User: How does an antibody grip a stretch of beta strands where greasy side chains lie among histidines and an arginine, next to a short loop? My target is a bacterial PD-(D/E)XK nuclease superfamily protein.

Target: MEDATSHGRIDMAVLHAGRVFLFEFKVVDRQATGQALRQIKDRGYADKYRARGEPIHLVGIEFGRAERNVVGFEVETLGG

Starting Fv: VH: EVQLVESGGGLVQPGGSLRLSCAASGFTLSYYGMNWVRQAPGKGLEWVSWIFGNVEPPYYADSVKGRFTISRDNAKNSLSLQMNSLRDEDTAVYYCARDAFYGEVSGMDVWGQGTTVTVSS VL: DIQMTQSPSSVSASVGDRVTITCRASQGIDKYLAWYQQKPGKAPKFLIYADDDLESGVPSRFSGSGSGTDFTLTISSLQPEDFATYYCLQYYDLPLTFGGGTKVEIK

Predicted starting complex, target first:
């Protein structure tokens, strides 16, 4: 665990193909809010991976309760 | 049920072209890294190409770079491989495969059944 | 590119035998290696990670070990359904590369 208090740890980090993928999942009522990706960025989850020099994909995924499906899927890439 | 089904293989002459397709069901293809992997008759597995999102260009094995183009059609939930300037050594079964994005691990967890490409005069 | 040297290329074994397959990477790849099983006429099937607990549905007789450059797949007591070809894959960096394969044959 990155933080024993768990106020904002990343949901999943995957190292694959010389990339780092940081996934954050949120449940929202109806439409995408951007909160998942914003949280990755605001909490600095990428900081511990930057020294690796690899591209880091920040992946925000939001599931809509009303849609019962993914309503937000946003990717932002850092570095490389 | 998560599935990948390849199609578009066939017999083609050297210098010719083919377009392979890979239909995904049970998951949204564009949320994953996707691969083409091939296997020549009696030979081992050879990775061919990789694509992820719209945030970086696709990547290719040196043996196919400049001749093959990987692409996605999100509306059809499908992956394609356009193969141009085909050579005898491109003869193989071609598989599409999905990256495993579970926990801290990866690799390719879902594979199609393969489609056969034969390049012969 | 990272080259994966897999050995042996083939092994003849009897049911009940212990079988060990190795992959050696041309550079350090940490733990980012996966093993696949392929039977004739079929697609490869994901088997196990390098230093891993088993995935659902994989028999406990399969185990993976190693990190860095040297990796081992062990089948502790070979069963009839285990006669197949096995491949390692490094997923540390692009291009992804497979080992050359190890064919496990009935003796």
């Amino acid at each position: 665990m990155e933080d024993a208090t768990s106020h904002g740890r990343i949901d999943m980090a995957v190292l694959h193909a010389g990339r780092v993928f940081l996934f954050e999942f949120k449940v929202v009522d109806r439409q995408a809010t951007g909160q998942a990706l914003r949280q990755i960025k605001d909490r600095g989850y990428a900081d511990k991976y930057r020294a690796r020099g690899e591209p880091i994909h920040l992946v925000g995924i939001e599931f809509g309760r009303a849609e019962r499906n993914v309503v937000g899927f946003e990717v932002e890439t850092l570095g490389g | 049920e998560v599935q990948l089904v390849e199609s578009g293989g066939g017999l083609v002459q050297p210098g010719g072209s083919l377009r392979l397709s890979c239909a995904a069901s049970g998951f949204t293809l564009s949320y994953y890294g996707m691969n083409w992997v091939r296997q020549a008759p009696g030979k081992g597995l050879e990775w061919v190409s990789w694509i992820f999102g719209n945030v970086e260009p696709p990547y290719y094995a040196d043996s196919v770079k400049g001749r093959f183009t990987i692409s996605r059609d999100n509306a059809k939930n499908s992956l394609s491989l356009q193969m141009n300037s085909l050579r005898d050594e491109d003869t193989a079964v071609y598989y599409c495969a999905r990256d495993a994005f579970y926990g801290e691990v990866s690799g390719m967890d879902v594979w199609g059944q393969g489609t056969t490409v034969t390049v012969s005069s | 590119d990272i080259q994966m040297t897999q050995s042996p290329s083939s092994v003849s074994a009897s049911v009940g035998d212990r079988v060990t397959i190795t992959c050696r990477a041309s550079q350090g790849i940490d733990k980012y290696l996966a093993w696949y099983q392929q039977k004739p006429g079929k697609a490869p099937k994901f088997l196990i990670y390098a230093d891993d607990d088993l995935e659902s549905g994989v028999p406990s007789r399969f185990s993976g070990s190693g990190s860095g450059t040297d990796f081992t797949l062990t089948i502790s007591s070979l069963q009839p359904e285990d006669f197949a070809t096995y491949y390692c894959l490094q997923y540390y960096d692009l291009p992804l590369t497979f080992g050359g394969g190890t064919k496990v044959e009935i003796k």

Advisor: It has to cover nonpolar surface while giving any buried polar groups a partner. The structures and binding outcomes here all come from a computer model's assessment of the interface, not from measurement. Numbering is sequential along each chain. HC and LC mark the antibody's heavy and light chains, and unprefixed residues are the target's.

User: HC F52, in CDR-H2, rests against F21 and H57. What does HC F52S do?

Advisor: The mutant ranks lower than the starting design, which remains the baseline. It cannot be placed reliably on the target, so its contacts are unknown. Serine is probably too small and polar to replace the ring.

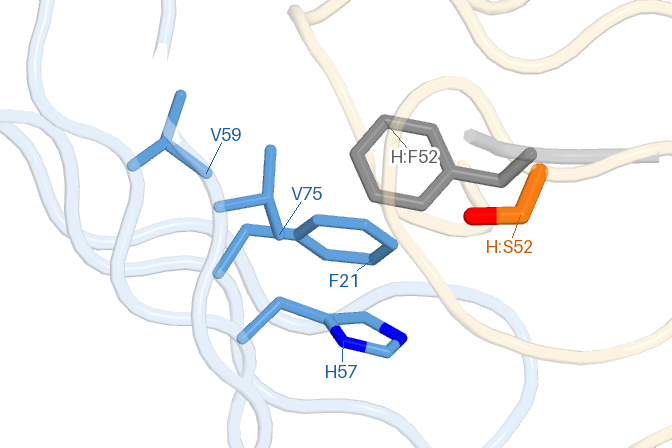
HC F52S overlaid on the earlier pose, with the old side chain gray, the new one orange, and target F21, H57, V59 and V75 blue. In every panel, a dashed line is a polar contact in that particular model; some don't hold up in repeat predictions, and the text doesn't count them.

User: HC G103, in CDR-H3, only grazes M12, A13 and V14. What about HC G103V?

Advisor: Predicted binding is stronger, and this becomes the baseline. The valine merely brushes M12, while HC F52 gains contact with V75. Local contacts explain little, though valine may stiffen the loop.

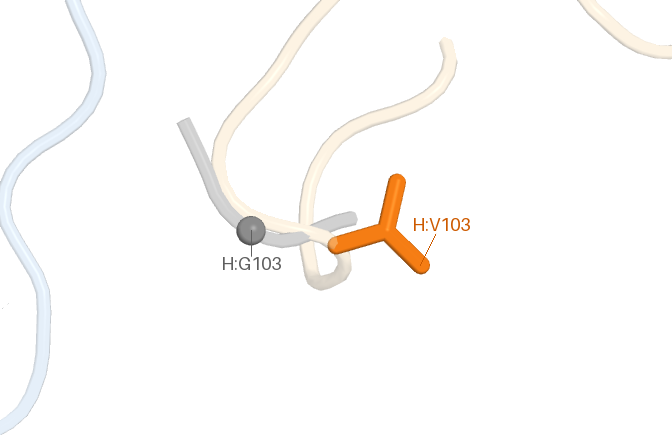
HC G103V, with the old binder overlaid on the new pose and no target residue near enough to draw.

User: HC Y31, in CDR-H1, lies against V70 and F73. How does HC Y31I fare?

Advisor: It is a better predicted binder, so the mutation is kept. The pose shifts, and isoleucine reaches I61 as well as V70 and F73. HC T28 now hydrogen-bonds to N69 and touches V70, and HC F52 meets F73. A compact, branched hydrocarbon seems to fit this nonpolar patch more snugly.

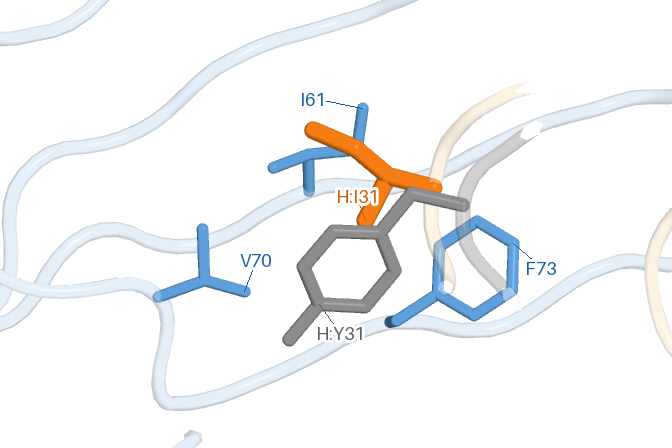
HC Y31I beside target I61, V70 and F73.

User: With HC I31 now on I61, V70 and F73, what follows from HC I31N?

Advisor: Predicted binding is much weaker. Asparagine keeps only F73, and HC T28 loses N69 and V70. The two side chains are similar in size, which suggests that the polar amide is the trouble.

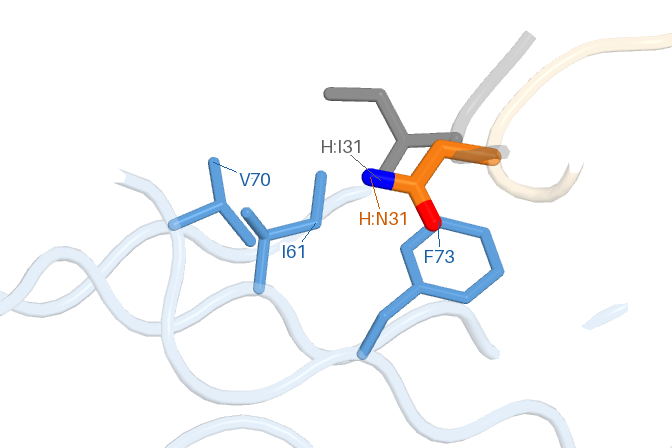
HC I31N beside target I61, V70 and F73.

User: HC D99, in CDR-H3, sits against H16 and hydrogen-bonds to it. And HC D99H?

Advisor: That mutant ranks far lower. Histidine preserves both interactions, but HC W50 trades F21 for H16, and HC F52 loses H57 and V75. A hydrogen bond alone appears insufficient, and aspartate's small size or charge may also matter.

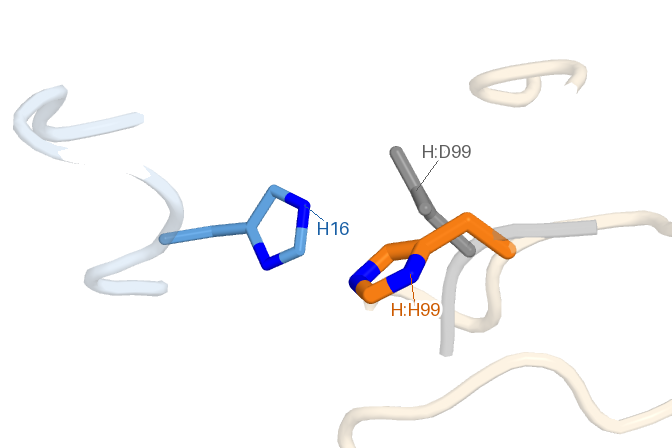
HC D99H next to target H16.

User: LC Y91, in CDR-L3, touches H16 and shares a backbone hydrogen bond with A17. What happens with LC Y91T?

Advisor: It ranks higher and joins the baseline. Threonine makes the same contacts, so they do not explain the gain. The ring is apparently dispensable, consistent with a bond made through the main chain.

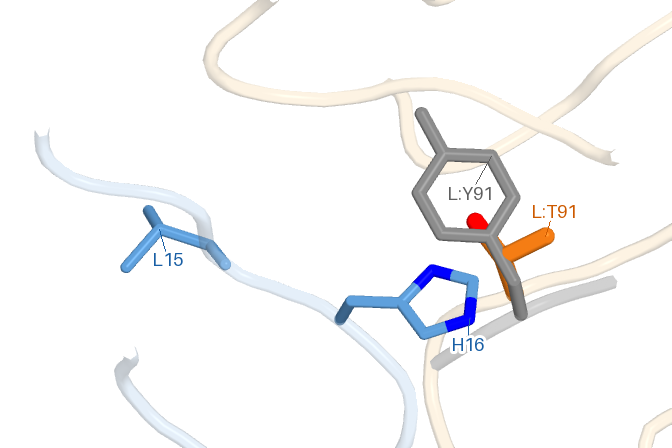
LC Y91T near target L15 and H16.

User: On this baseline, HC I31 still covers I61, V70 and F73. What does HC I31N do here?

Advisor: Again it gives a far poorer predicted binder. Asparagine holds only F73, HC T28 lets go of N69 and V70, and HC F52 loses a contact with V59. HC Y102 picks up F23 and I61, which seemingly cannot make up for the missing isoleucine.

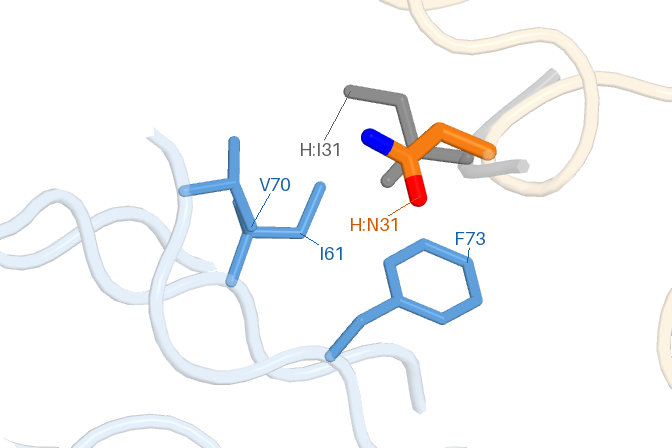
HC I31N in the newer background, with target I61, V70 and F73.

User: HC V105, in CDR-H3, just skims L15. How does HC V105L compare?

Advisor: Predicted binding is weaker. Leucine finds no consistent contact. HC S106 gains a hydrogen bond to the L15 backbone, but HC E104 loses its backbone bond and packing with L15, and HC F52 leaves V59. The longer side chain may disturb how the loop lines up with the strand.

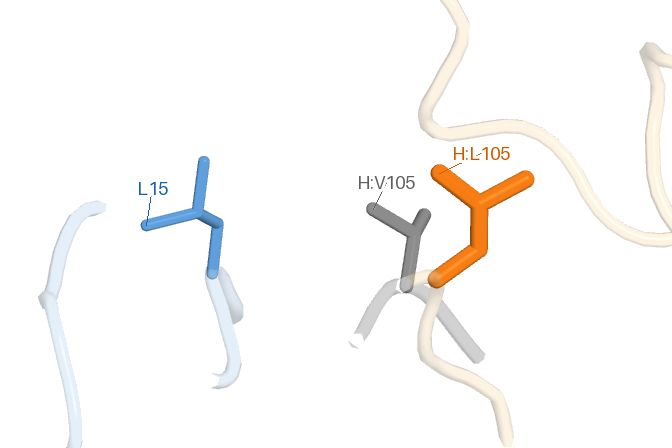
HC V105L near target L15.

User: HC F52 now spans F21, H57, V59, F73 and V75. What about HC F52H?

Advisor: It ranks far below the baseline. Histidine touches only F21 and F23. HC W50 moves from R19 to H16 and HC V55 gains F21 and F73, while HC T28 loses its bond to N69 and HC F101 loses V14. Together with the serine result, this suggests that the patch favors a large nonpolar side chain.

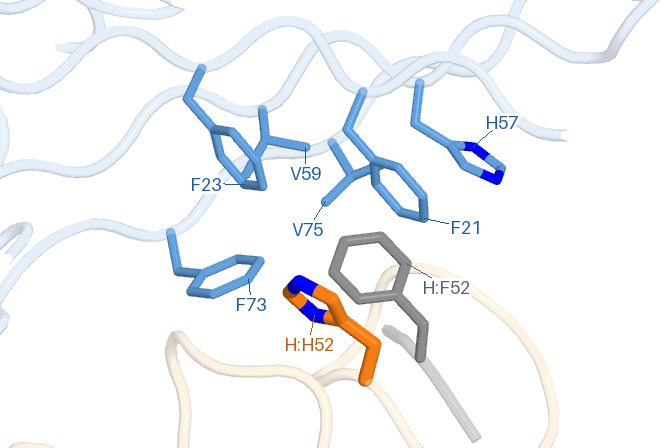
HC F52H among target F21, F23, H57, V59, F73 and V75.

User: HC Y102, in CDR-H3, makes glancing contact with M12. What comes of HC Y102L?

Advisor: The mutant is a poorer predicted binder. Leucine grazes V14 instead, and HC E104 loses its backbone bond and packing with L15. The tyrosine may support the loop's shape despite touching so little.

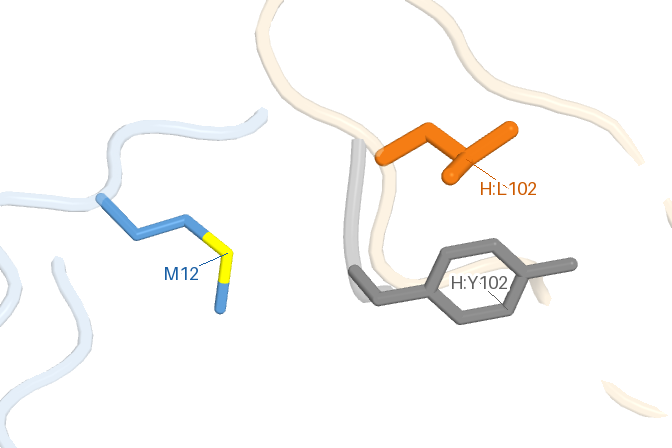
HC Y102L near target M12.

User: LC D93, in CDR-L3, lightly brushes A17 and G18. And LC D93S?

Advisor: Predicted binding is about the same, and the baseline stays. Serine brushes the same residues, so the charge probably contributes little here.

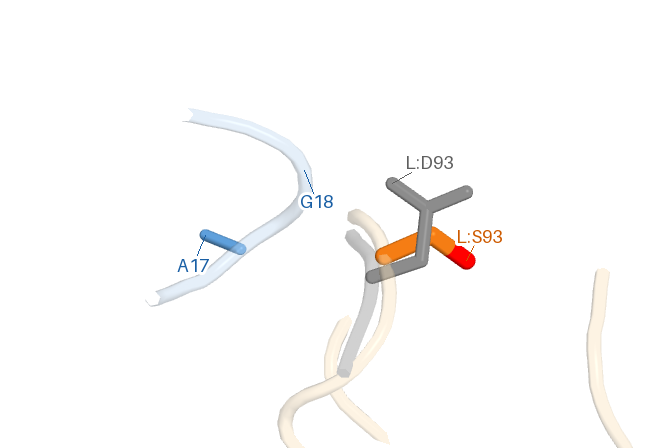
LC D93S beside target A17 and G18.

User: HC F101, in CDR-H3, nestles among V14, H16, F21 and F23. What does HC F101I change?

Advisor: It ranks roughly level with the baseline and is not carried forward. Isoleucine retains only F23, while HC S106 gains contact with H16. The contacts do not explain this tolerance, though staying hydrophobic may be enough.

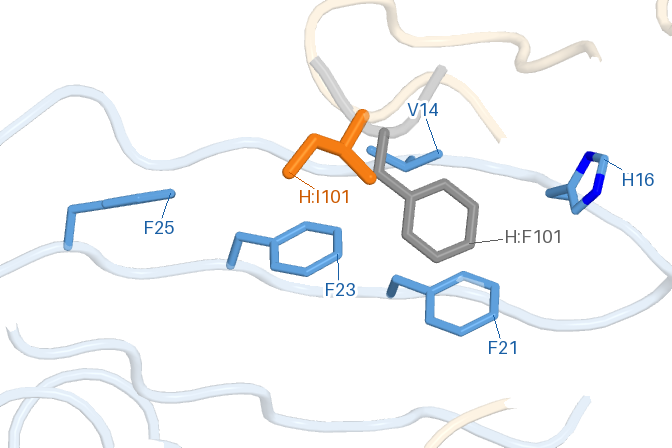
HC F101I among target V14, H16, F21, F23 and F25.

User: LC L94, in CDR-L3, leans on A17. How does LC L94T do?

Advisor: Predicted binding is far weaker. Threonine still meets A17, but HC F52 loses H57, and HC E104 loses its backbone bond and packing with L15. Leucine's nonpolar bulk may help set the angle of the whole Fv.

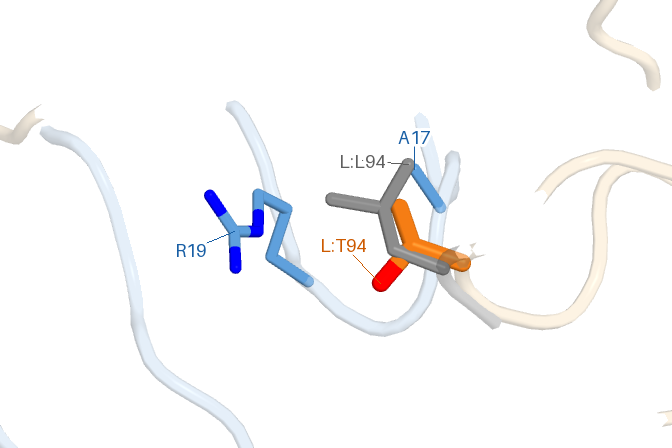
LC L94T near target A17 and R19.

User: Back at HC D99, with its packing and hydrogen bond to H16, what about HC D99E?

Advisor: This is a much poorer predicted binder. Glutamate touches H16 without the hydrogen bond. HC W50 and HC S106 gain contact with H16 as HC F101 loses it, HC F52 leaves H57, and LC L96 leaves A17. Histidine keeps the bond and glutamate the charge, yet both are larger than aspartate, so a short side chain probably matters.

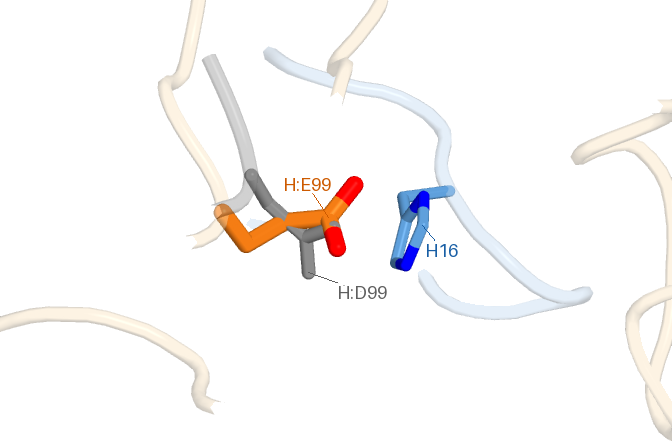
HC D99E next to target H16.

User: HC E56, in CDR-H2, forms a salt bridge with R19, and both touches and hydrogen-bonds to H57. What happens with HC E56R?

Advisor: The mutant ranks much lower. No dependable pose emerges, so there are no new contacts to read. Reversing the charge likely turns attraction to R19 into repulsion.

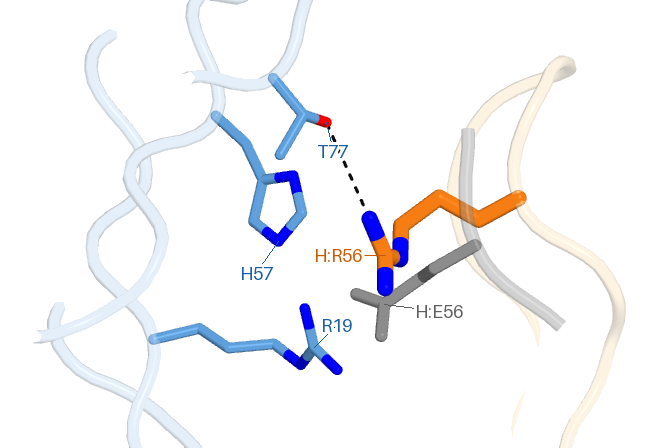
HC E56R with target R19, H57 and T77.

User: Returning to LC L94 and its contact with A17, how does LC L94N fare?

Advisor: Its predicted binding is much weaker. Asparagine only grazes A17 and R19, and HC F52 again loses H57. As with threonine, a polar side chain seems unable to supply leucine's support.

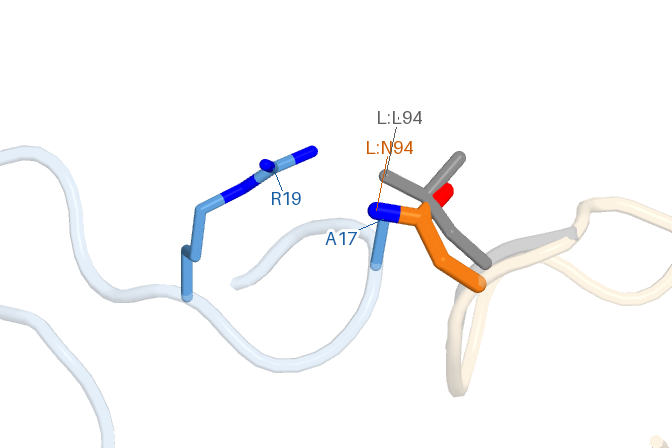
LC L94N near target A17 and R19.

User: HC S30, in CDR-H1, scarcely reaches F73. What about HC S30T?

Advisor: Its rank is essentially unchanged, so serine stays. Threonine settles against F73, but the added methyl group apparently buys little.

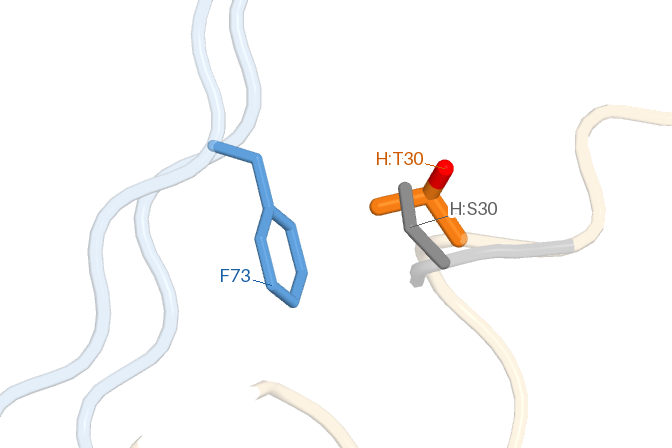
HC S30T beside target F73.

User: Which design is best overall?

Advisor: The one carrying HC G103V, HC Y31I and LC Y91T. It is a far better predicted binder than the start, with moderate confidence in its modelled interface.

Final Fv: VH: EVQLVESGGGLVQPGGSLRLSCAASGFTLSIYGMNWVRQAPGKGLEWVSWIFGNVEPPYYADSVKGRFTISRDNAKNSLSLQMNSLRDEDTAVYYCARDAFYVEVSGMDVWGQGTTVTVSS VL: DIQMTQSPSSVSASVGDRVTITCRASQGIDKYLAWYQQKPGKAPKFLIYADDDLESGVPSRFSGSGSGTDFTLTISSLQPEDFATYYCLQTYDLPLTFGGGTKVEIK

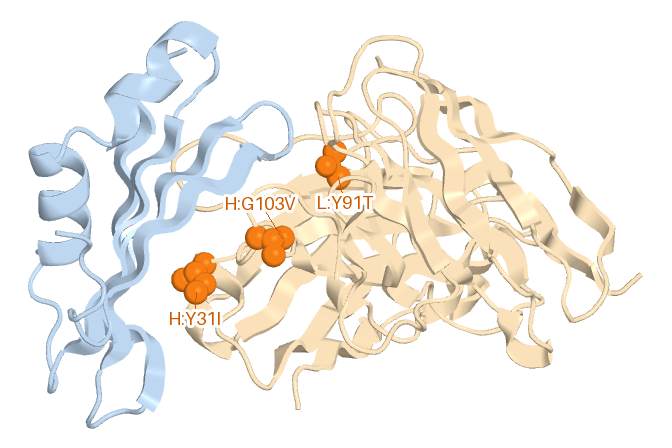
The whole final complex, with the target pale blue, the binder pale orange and the mutated side chains as orange spheres.

User: What does this target want from a binder?

Advisor: The predictions favor nonpolar side chains over the strands: isoleucine at HC 31 for I61, V70 and F73, and phenylalanine at HC 52 for the patch around F21. HC 101 accepts phenylalanine or isoleucine. They also favor well-placed acids, with the short HC D99 bonded to H16 and HC E56 paired with R19 and H57.

Around the target's loop, they favor leucine at LC 94 and threonine over tyrosine at LC 91, with backbone bonds from HC E104, LC T91 and LC Y92 to L15, A17 and G18, respectively. In CDR-H3, HC Y102, HC V103 and HC V105 are preferred despite little direct contact.

They disfavor polar replacements at HC 31, HC 52 and LC 94, larger residues at HC 99, and a positive charge facing R19.